# Fitting a minibinder to a bacteriocin-protection protein

This site on a bacterial bacteriocin-protection protein mixes exposed hydrocarbon with polar and charged groups, spread across loops and a helix. A binder has to cover the greasy parts without stranding the polar ones, which need new partners wherever they lose water.

Target sequence: MTTPTSSGASSTTAAVSGGVVHELPDDLRAAVLGGPRGDGDDGSPSVSRSVLELWEDITPLARNEFICWVEDAKQSATRARRVRRTCEELEEGKRRPCCWPGCKHR

Starting minibinder, 93 residues: SLEKMLEFLYGIAKEKVREVAKEEGLPVDERIVNEIADVALMSFLKDEAYKYFGSEDYNKALRVLAGKSEEELRRMLREYAREEVLKYKRKQQ

Predicted starting complex, target first:
Amino acid sequence: MTTPTSSGASSTTAAVSGGVVHELPDDLRAAVLGGPRGDGDDGSPSVSRSVLELWEDITPLARNEFICWVEDAKQSATRARRVRRTCEELEEGKRRPCCWPGCKHR
Amino acid sequence: SLEKMLEFLYGIAKEKVREVAKEEGLPVDERIVNEIADVALMSFLKDEAYKYFGSEDYNKALRVLAGKSEEELRRMLREYAREEVLKYKRKQQ
């Protein structure tokens, strides 16, 4: 039986920073590391910095907001889009999720 | 909750950034306010976590800070906001 997932535990995936209070979920971790981004982005290397480098360069608060945004999705398709959009927004130079009012504002 | 405390502190940081920016004659919109306040808050949390726990344990830092008065938190965060507003102002020159 699997143990509960905890932040900071070594796992089968590479270590990637989480947020201030939110642990990084597996789907977002995979996308940041260059894995599938959901519904059909081909992963073309068109940017000068990797998504991982960009993800680690934003603040823990910003990472927390992206994680909260992704996890707030009610539908799996919406969640997959938010995972993809996280990587795309980072590649566009964004440092926070666009137009997201923040965790627990509503 | 720790999420509520984090959002409360971020709100204070934004308030203090707006105040200091006005005092410095620095025109900022809400996007810039959020960016400066983010850096100010993270610097504050890092210092507090390191001071009490010797590590960047933000959850533990937030628990300690929840025990401080709002007046004290506002005073502390204003200092961090001021530092970051001034750094931003210098970069605009």
């Amino acid at each position: 039986m699997t143990t509960p997932t905890s932040s900071g535990a070594s796992s089968t995936t590479a270590a990637v920073s989480g947020g201030v209070v939110h642990e990084l979920p597996d789907d977002l971790r995979a996308a940041v590391l260059g894995g599938p981004r959901g519904d059909g982005d081909d992963g073309s290397p068109s940017v000068s910095r990797s998504v991982l480098e960009l993800w680690e360069d934003i603040t823990p608060l910003a990472r927390n907001e992206f994680i909260c945004w992704v996890e707030d999705a009610k539908q799996s398709a919406t969640r997959a889009r938010r995972v993809r959009r996280t990587c795309e927004e980072l590649e566009e130079g964004k440092r926070r999720p666009c137009c997201w009012p923040g965790c627990k504002h509503r | 909750s720790l999420e509520k405390m984090l959002e409360f502190l971020y709100g204070i940081a934004k308030e203090k950034v707006r105040e200091v920016a006005k005092e410095e004659g620095l025109p900022v919109d809400e996007r810039i306010v959020n960016e400066i306040a983010d850096v100010a808050l993270m610097s504050f949390l890092k210092d507090e976590a390191y001071k009490y726990f010797g590590s960047e344990d933000y959850n533990k830092a937030l628990r300690v800070l929840a025990g401080k008065s709002e007046e004290e938190l506002r005073r502390m965060l204003r200092e961090y906001a001021r530092e970051e507003v001034l750094k931003y102002k210098r970069k605009q020159q």

All structures and effects described here come from computer prediction, and none is measured. Each round mutates the parent, meaning the best design so far.

## 1. What happens with serine in place of Leu6 and leucine in place of Tyr58?

Binder Leu6 rests against target Val20, Val21 and Leu61, while binder Tyr58 covers target Val20 and Pro60. The variant is predicted to bind far more weakly, and it cannot be placed reliably. Both mutations probably remove hydrophobic cover, though their shares cannot be separated.

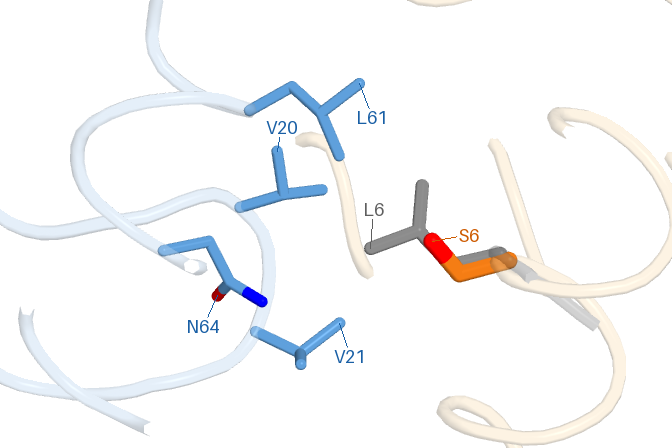
Serine (orange) in place of Leu6 (gray), overlaid on the parent's pose, with target Val20, Val21, Leu61 and Asn64 in blue. In every panel, a dashed line is a polar contact in that particular model; the description keeps to bonds found in a majority of the models.

## 2. What does lysine in place of Asn59 do?

Asn59, on the binder's third helix, only grazes target Val20 and Val21. The variant is expected to be a much stronger binder and becomes the parent. Lys59 lies against target Val21 and forms a salt bridge with target Glu23, so its long hydrocarbon stem and charged tip both plausibly help. Elsewhere, binder Glu3 gains a hydrogen bond to target Asn64, and binder Glu7 leaves target Cys103.

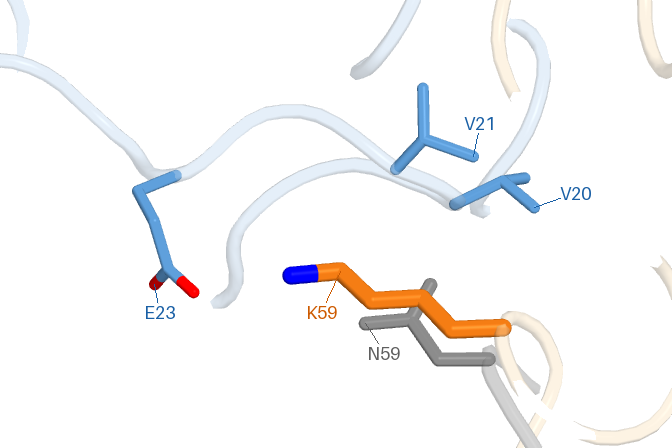
Lysine in place of Asn59, with target Val20, Val21 and Glu23.

## 3. How about methionine in place of Leu2 and tryptophan in place of Glu3?

Both original residues, on the binder's first helix, touch target Val21, and Glu3 hydrogen-bonds to target His22 and Asn64. The predicted effect is strongly negative. Met2 hardly reaches Val21, and Trp3 leans on target Cys103 and His105. That packing apparently cannot repay the lost hydrogen bonds and looser contact with the valine.

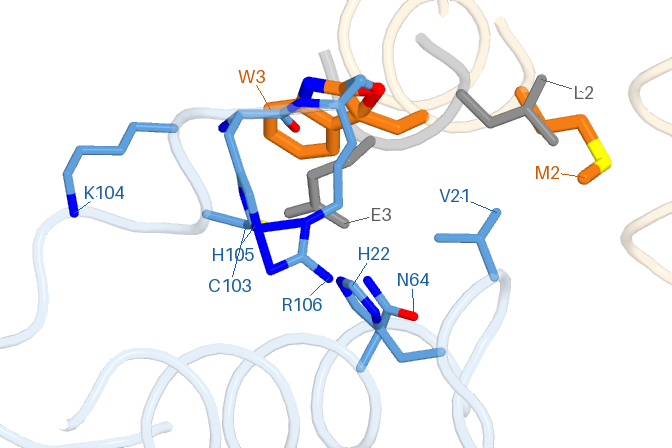
Tryptophan in place of Glu3 and methionine in place of Leu2, with target Val21, His22, Asn64, Cys103 and His105.

## 4. What follows from histidine in place of Met42?

From the binder's second helix, Met42 nestles among target Val20, Pro60 and Leu61. Much weaker binding is predicted, with no dependable model of the complex. A flexible, nonpolar chain likely suits this hydrocarbon patch better than a rigid, polar ring.

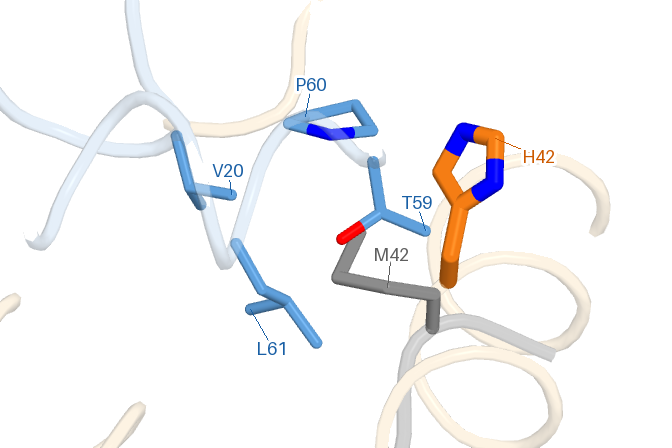
Histidine in place of Met42, with target Val20, Thr59, Pro60 and Leu61.

## 5. What about alanine in place of both Tyr10 and Asn34?

Binder Tyr10 sits against target Leu61, and binder Asn34 brushes target Arg96. This variant is expected to be a far weaker binder, and its position is uncertain. Losing the ring over Leu61 is a plausible cause, but the second mutation may contribute.

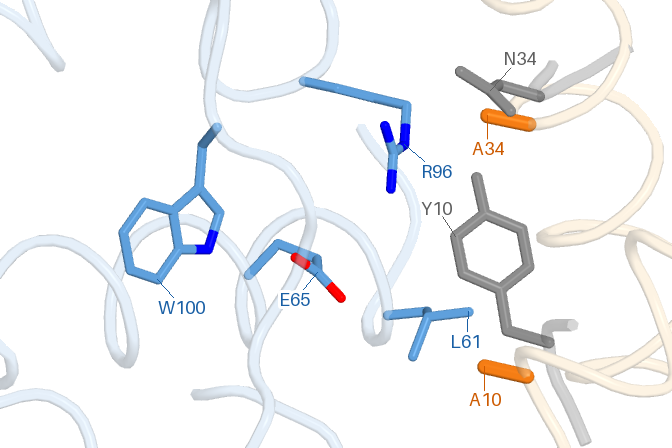
Alanine in place of Tyr10 and Asn34, with target Leu61, Glu65, Arg96 and Trp100.

## 6. How does phenylalanine in place of Leu6 fare?

Leu6 joins the binder's first helix to target Val20, Val21 and Leu61. The predicted effect is large and negative, leaving no trustworthy contacts to inspect. Since phenylalanine is also hydrophobic, size and shape seem to matter here.

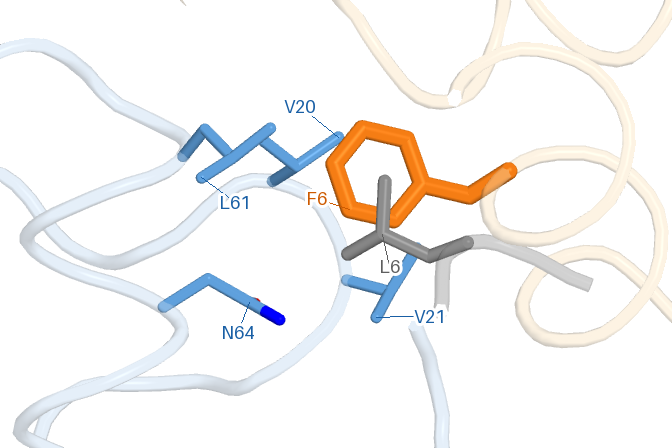
Phenylalanine in place of Leu6, with target Val20, Val21, Leu61 and Asn64.

## 7. What comes of aspartate in place of Glu3 and asparagine in place of Asp38?

Binder Glu3 hydrogen-bonds to target His22 and Asn64. Binder Asp38 hydrogen-bonds to target Thr59, touches target Leu61 and forms a salt bridge with target Arg96. The variant is predicted to bind much more weakly, and its placement is unresolved. Aspartate keeps the charge but shortens the reach, while asparagine keeps the size but drops the charge. Either could disrupt polar pairing.

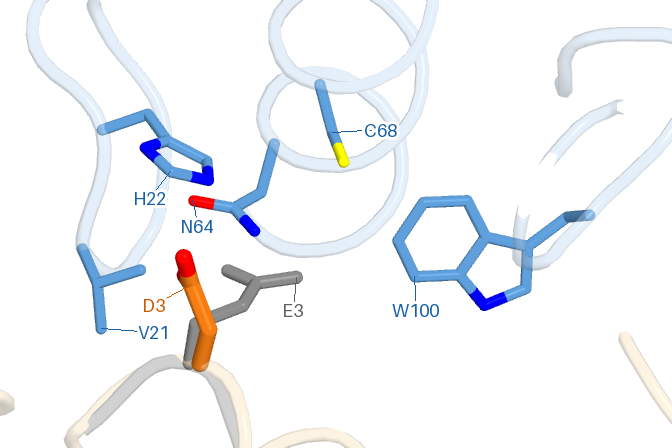
Aspartate in place of Glu3, overlaid on the parent's pose, with target Val21, His22 and Asn64.

## 8. What is the effect of lysine in place of Leu62?

Leu62, on the binder's third helix, makes only glancing contact with target Val20 and Val21. A far weaker binder is expected, with no clear docking position. Lysine may bring an unpaired charge beside the valines or disturb the binder's own packing.

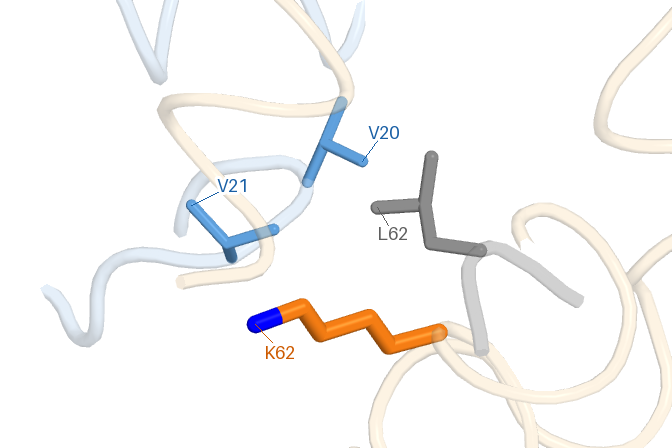
Lysine in place of Leu62, overlaid on the parent's pose, with target Val20 and Val21.

## 9. What happens with serine in place of Asp38 and isoleucine in place of Lys59?

Binder Asp38 and Lys59 form salt bridges with target Arg96 and Glu23, respectively. The variant is predicted to bind more weakly. Ser38 hydrogen-bonds to target Thr59 and Arg96, Ile59 merely skims target Val20, and binder Glu35 gains a salt bridge with target Arg95. These new polar contacts may partly offset the lost bridges.

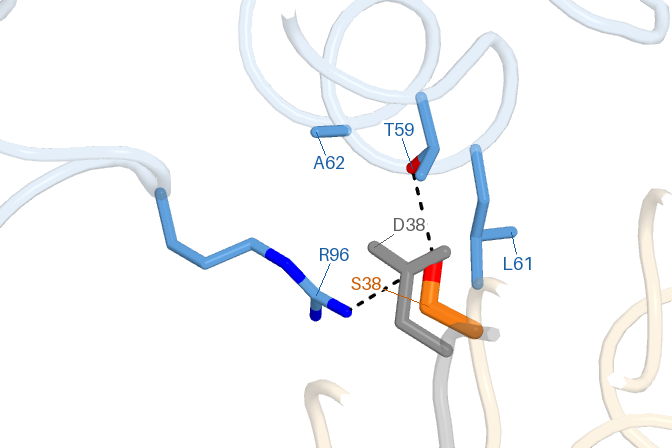
Serine in place of Asp38, with target Thr59, Leu61, Ala62 and Arg96.

## 10. How about lysine in place of Glu3 and valine in place of Tyr10?

Binder Glu3 pairs with target His22 and Asn64, and binder Tyr10 covers target Leu61. Together the mutations have a strongly negative predicted effect. Lys3 touches target Val21, His22 and His105 without the hydrogen bonds. Val10 still meets Leu61, and binder Glu7 now reaches His105. The missing bonds, the smaller side chain over Leu61, or both may be responsible.

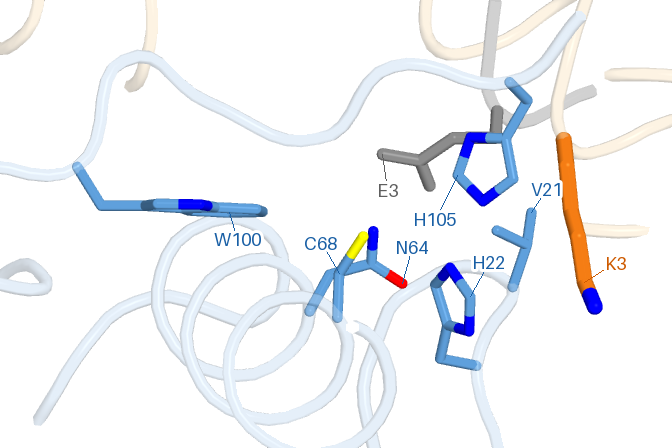
Lysine in place of Glu3, with target Val21, His22, Asn64 and His105.

## 11. What does glutamate in place of Tyr52 do?

Tyr52, on the binder's second helix, has no lasting contact with the target. The variant is expected to be a weaker binder. Glu52 has none either, so the contacts do not explain the result.

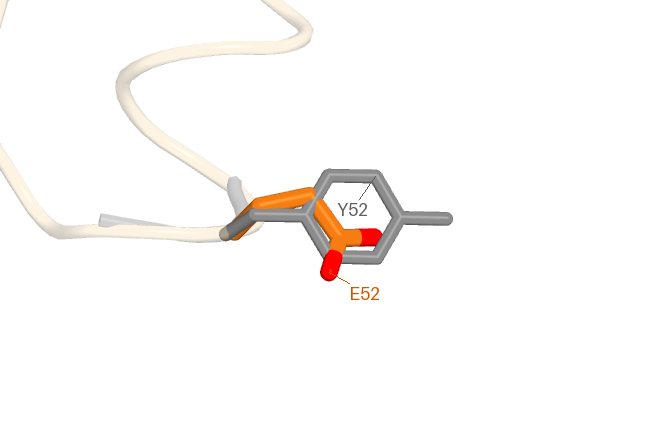
Glutamate in place of Tyr52, with the parent overlaid on the variant's pose and no target residue near enough to draw.

## 12. What follows from threonine in place of Leu6?

Binder Leu6 spans target Val20, Val21 and Leu61. The predicted effect is negative, though less severe than with phenylalanine. Thr6 faces the same residues but scarcely reaches them, suggesting that a shorter, more polar side chain fits the space without filling it.

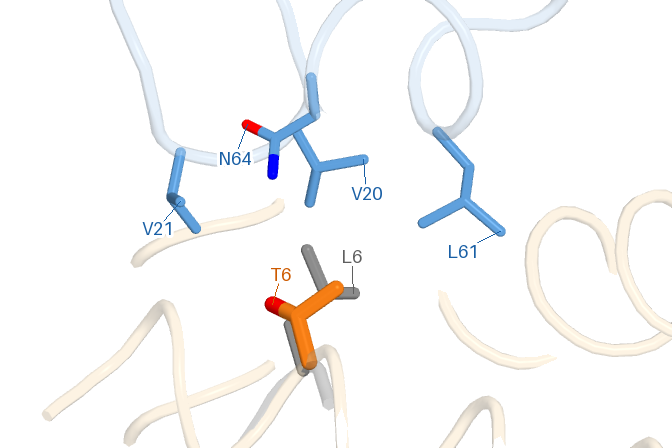
Threonine in place of Leu6, with target Val20, Val21, Leu61 and Asn64.

## 13. What about histidine in place of Asp38 and valine in place of Lys59?

Binder Asp38 engages target Thr59, Leu61 and Arg96, while binder Lys59 meets target Val21 and Glu23. Binding is predicted to be far weaker, and no reliable arrangement emerges. Both charges go, as in round 9, but bulky histidine may be less able than serine to preserve hydrogen bonds. Valine's part is not isolated.

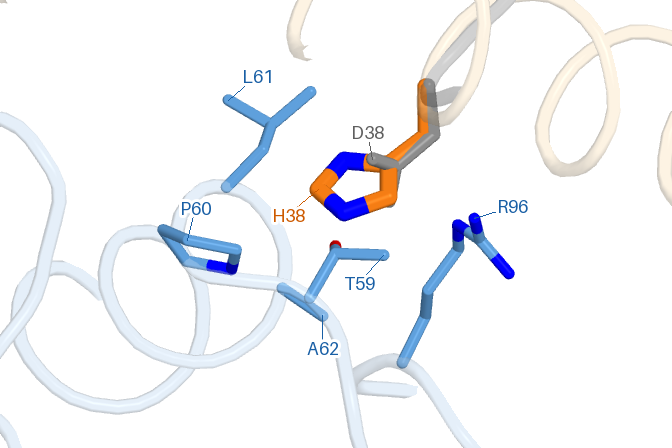
Histidine in place of Asp38, overlaid on the parent's pose, with target Thr59, Leu61 and Arg96.

## 14. How does lysine in place of Tyr10 fare?

Binder Tyr10 rests on target Leu61. The variant is predicted to bind much more weakly, and its contacts are uncertain. Lysine probably covers the leucine less well than a ring does, and nearby target Arg96 may repel its charge.

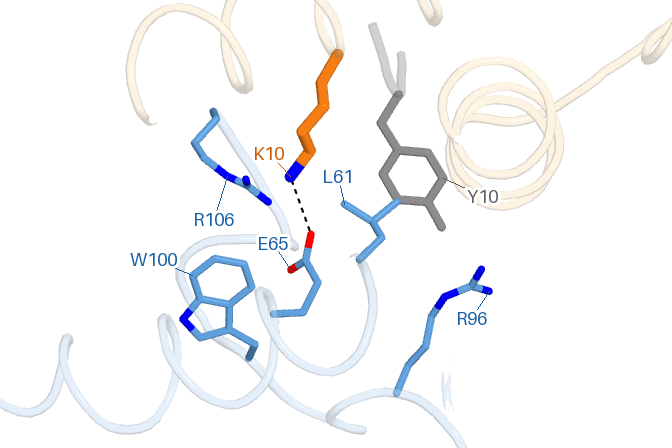
Lysine in place of Tyr10, with target Leu61, Glu65, Arg96 and Trp100.

## 15. What is the effect of tyrosine in place of Leu41?

Leu41, on the binder's second helix, lightly touches target Leu61. The mutation has a large negative predicted effect, and the complex cannot be modelled with confidence. The bigger ring might crowd the interface or the binder's neighboring side chains.

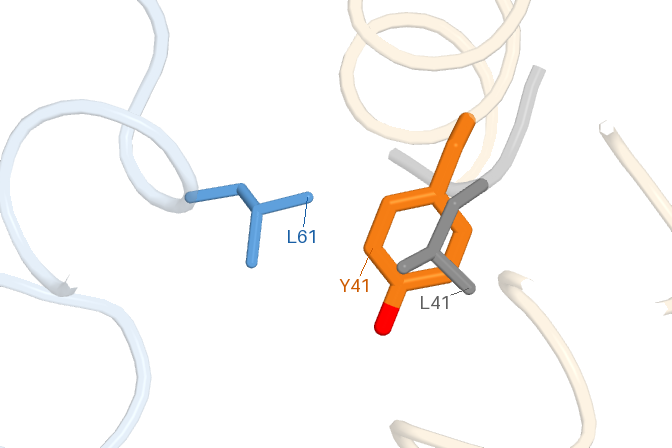
Tyrosine in place of Leu41, with target Leu61.

## 16. What comes of valine in place of Glu3 and leucine in place of Glu35?

Binder Glu3 contacts target Val21, His22 and Asn64, whereas binder Glu35 has no consistent target partner. A weaker binder is expected. Val3 just brushes Val21 and His22, and Leu35 grazes target Arg96. The lost hydrogen bonds are a likely cost, although neither mutation is tested alone.

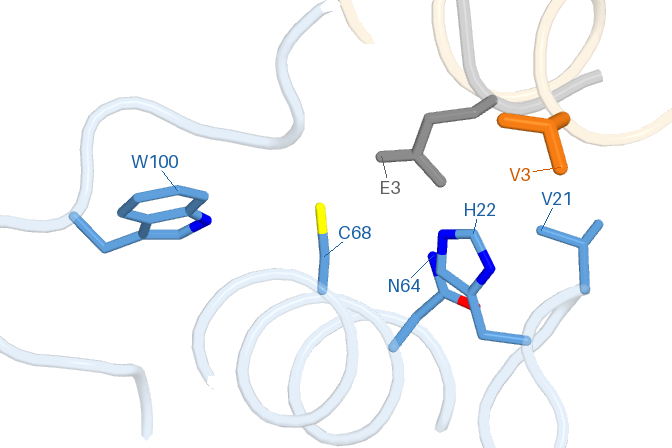
Valine in place of Glu3, with target Val21, His22 and Asn64.

## 17. What happens with glutamine in place of Glu7 and phenylalanine in place of Tyr10?

In the parent, Glu7 makes no persistent target contact, and Tyr10 lies on target Leu61. The variant is predicted to bind more tightly and becomes the parent. Gln7 meets target His105, and Phe10 touches both Leu61 and target Arg96. Binder Asn34 also settles against Arg96, while binder Glu3 loses its packing with target Val21. Removing the hydroxyl may let the ring sit more snugly, and the neutral amide may suit His105, but the credit belongs to the pair.

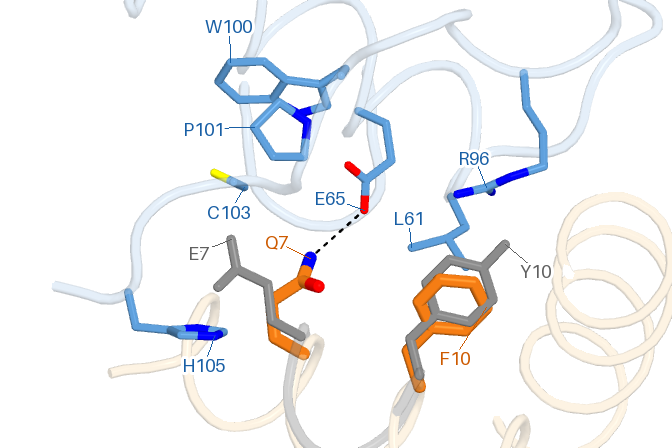
Phenylalanine in place of Tyr10 and glutamine in place of Glu7, with target Leu61, Arg96 and His105.

## 18. What does tyrosine in place of Lys59 do?

In this parent, Lys59 lies along target Val21, without the earlier salt bridge. The variant is expected to be a much weaker binder, and its placement is doubtful. A broad, stiff ring may not fit where the slender lysine does.

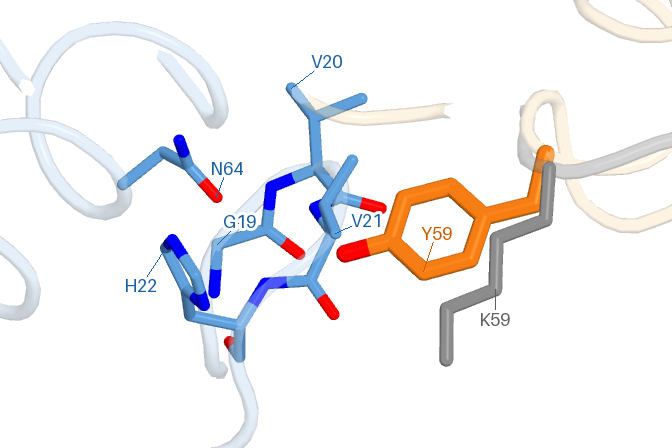
Tyrosine in place of Lys59, overlaid on the parent's pose, with target Gly19, Val20, Val21 and His22.

## What does this target want from a binder?

The best design comes from round 17 and carries Gln7, Phe10 and Lys59. It is predicted to bind far more tightly than the start, with a confidently modelled interface.

Its sequence: SLEKMLQFLFGIAKEKVREVAKEEGLPVDERIVNEIADVALMSFLKDEAYKYFGSEDYKKALRVLAGKSEEELRRMLREYAREEVLKYKRKQQ

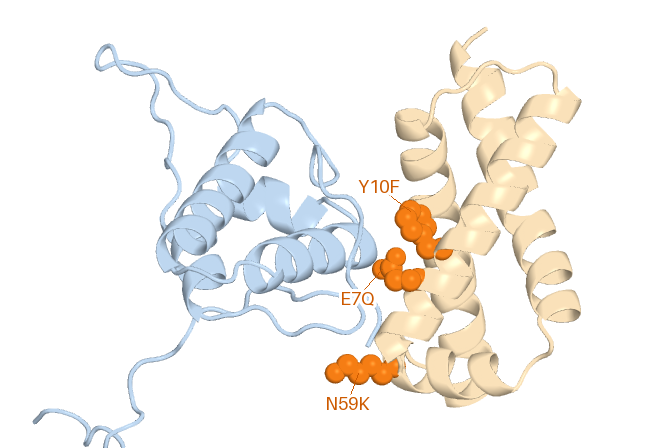
The final complex, with the target pale blue, the binder pale orange and side chains that differ from the start as orange spheres.

The predictions favor closely fitted hydrophobic cover for target Val20, Val21, Pro60 and Leu61. The binder supplies it with Leu6, Met42 and an aromatic ring at position 10, best as phenylalanine alongside Gln7. Binder Tyr58 joins this cover, though it is never mutated alone.

Around that patch, they favor polar side chains of suitable reach: binder Glu3 for target His22 and Asn64, binder Asp38 for target Thr59 and Arg96, and binder Lys59 along target Val21, with a possible bridge to target Glu23. The evidence for the two binder acids comes only from paired mutations.

The predictions disfavor shrinking or enlarging binder Leu6, putting histidine or lysine against the hydrophobic patch at binder positions 10, 42 or 62, and adding bulky rings at positions 41 or 59. They also favor keeping binder Leu41, Tyr52 and Leu62, which shows that a residue with little target contact is not necessarily free to change.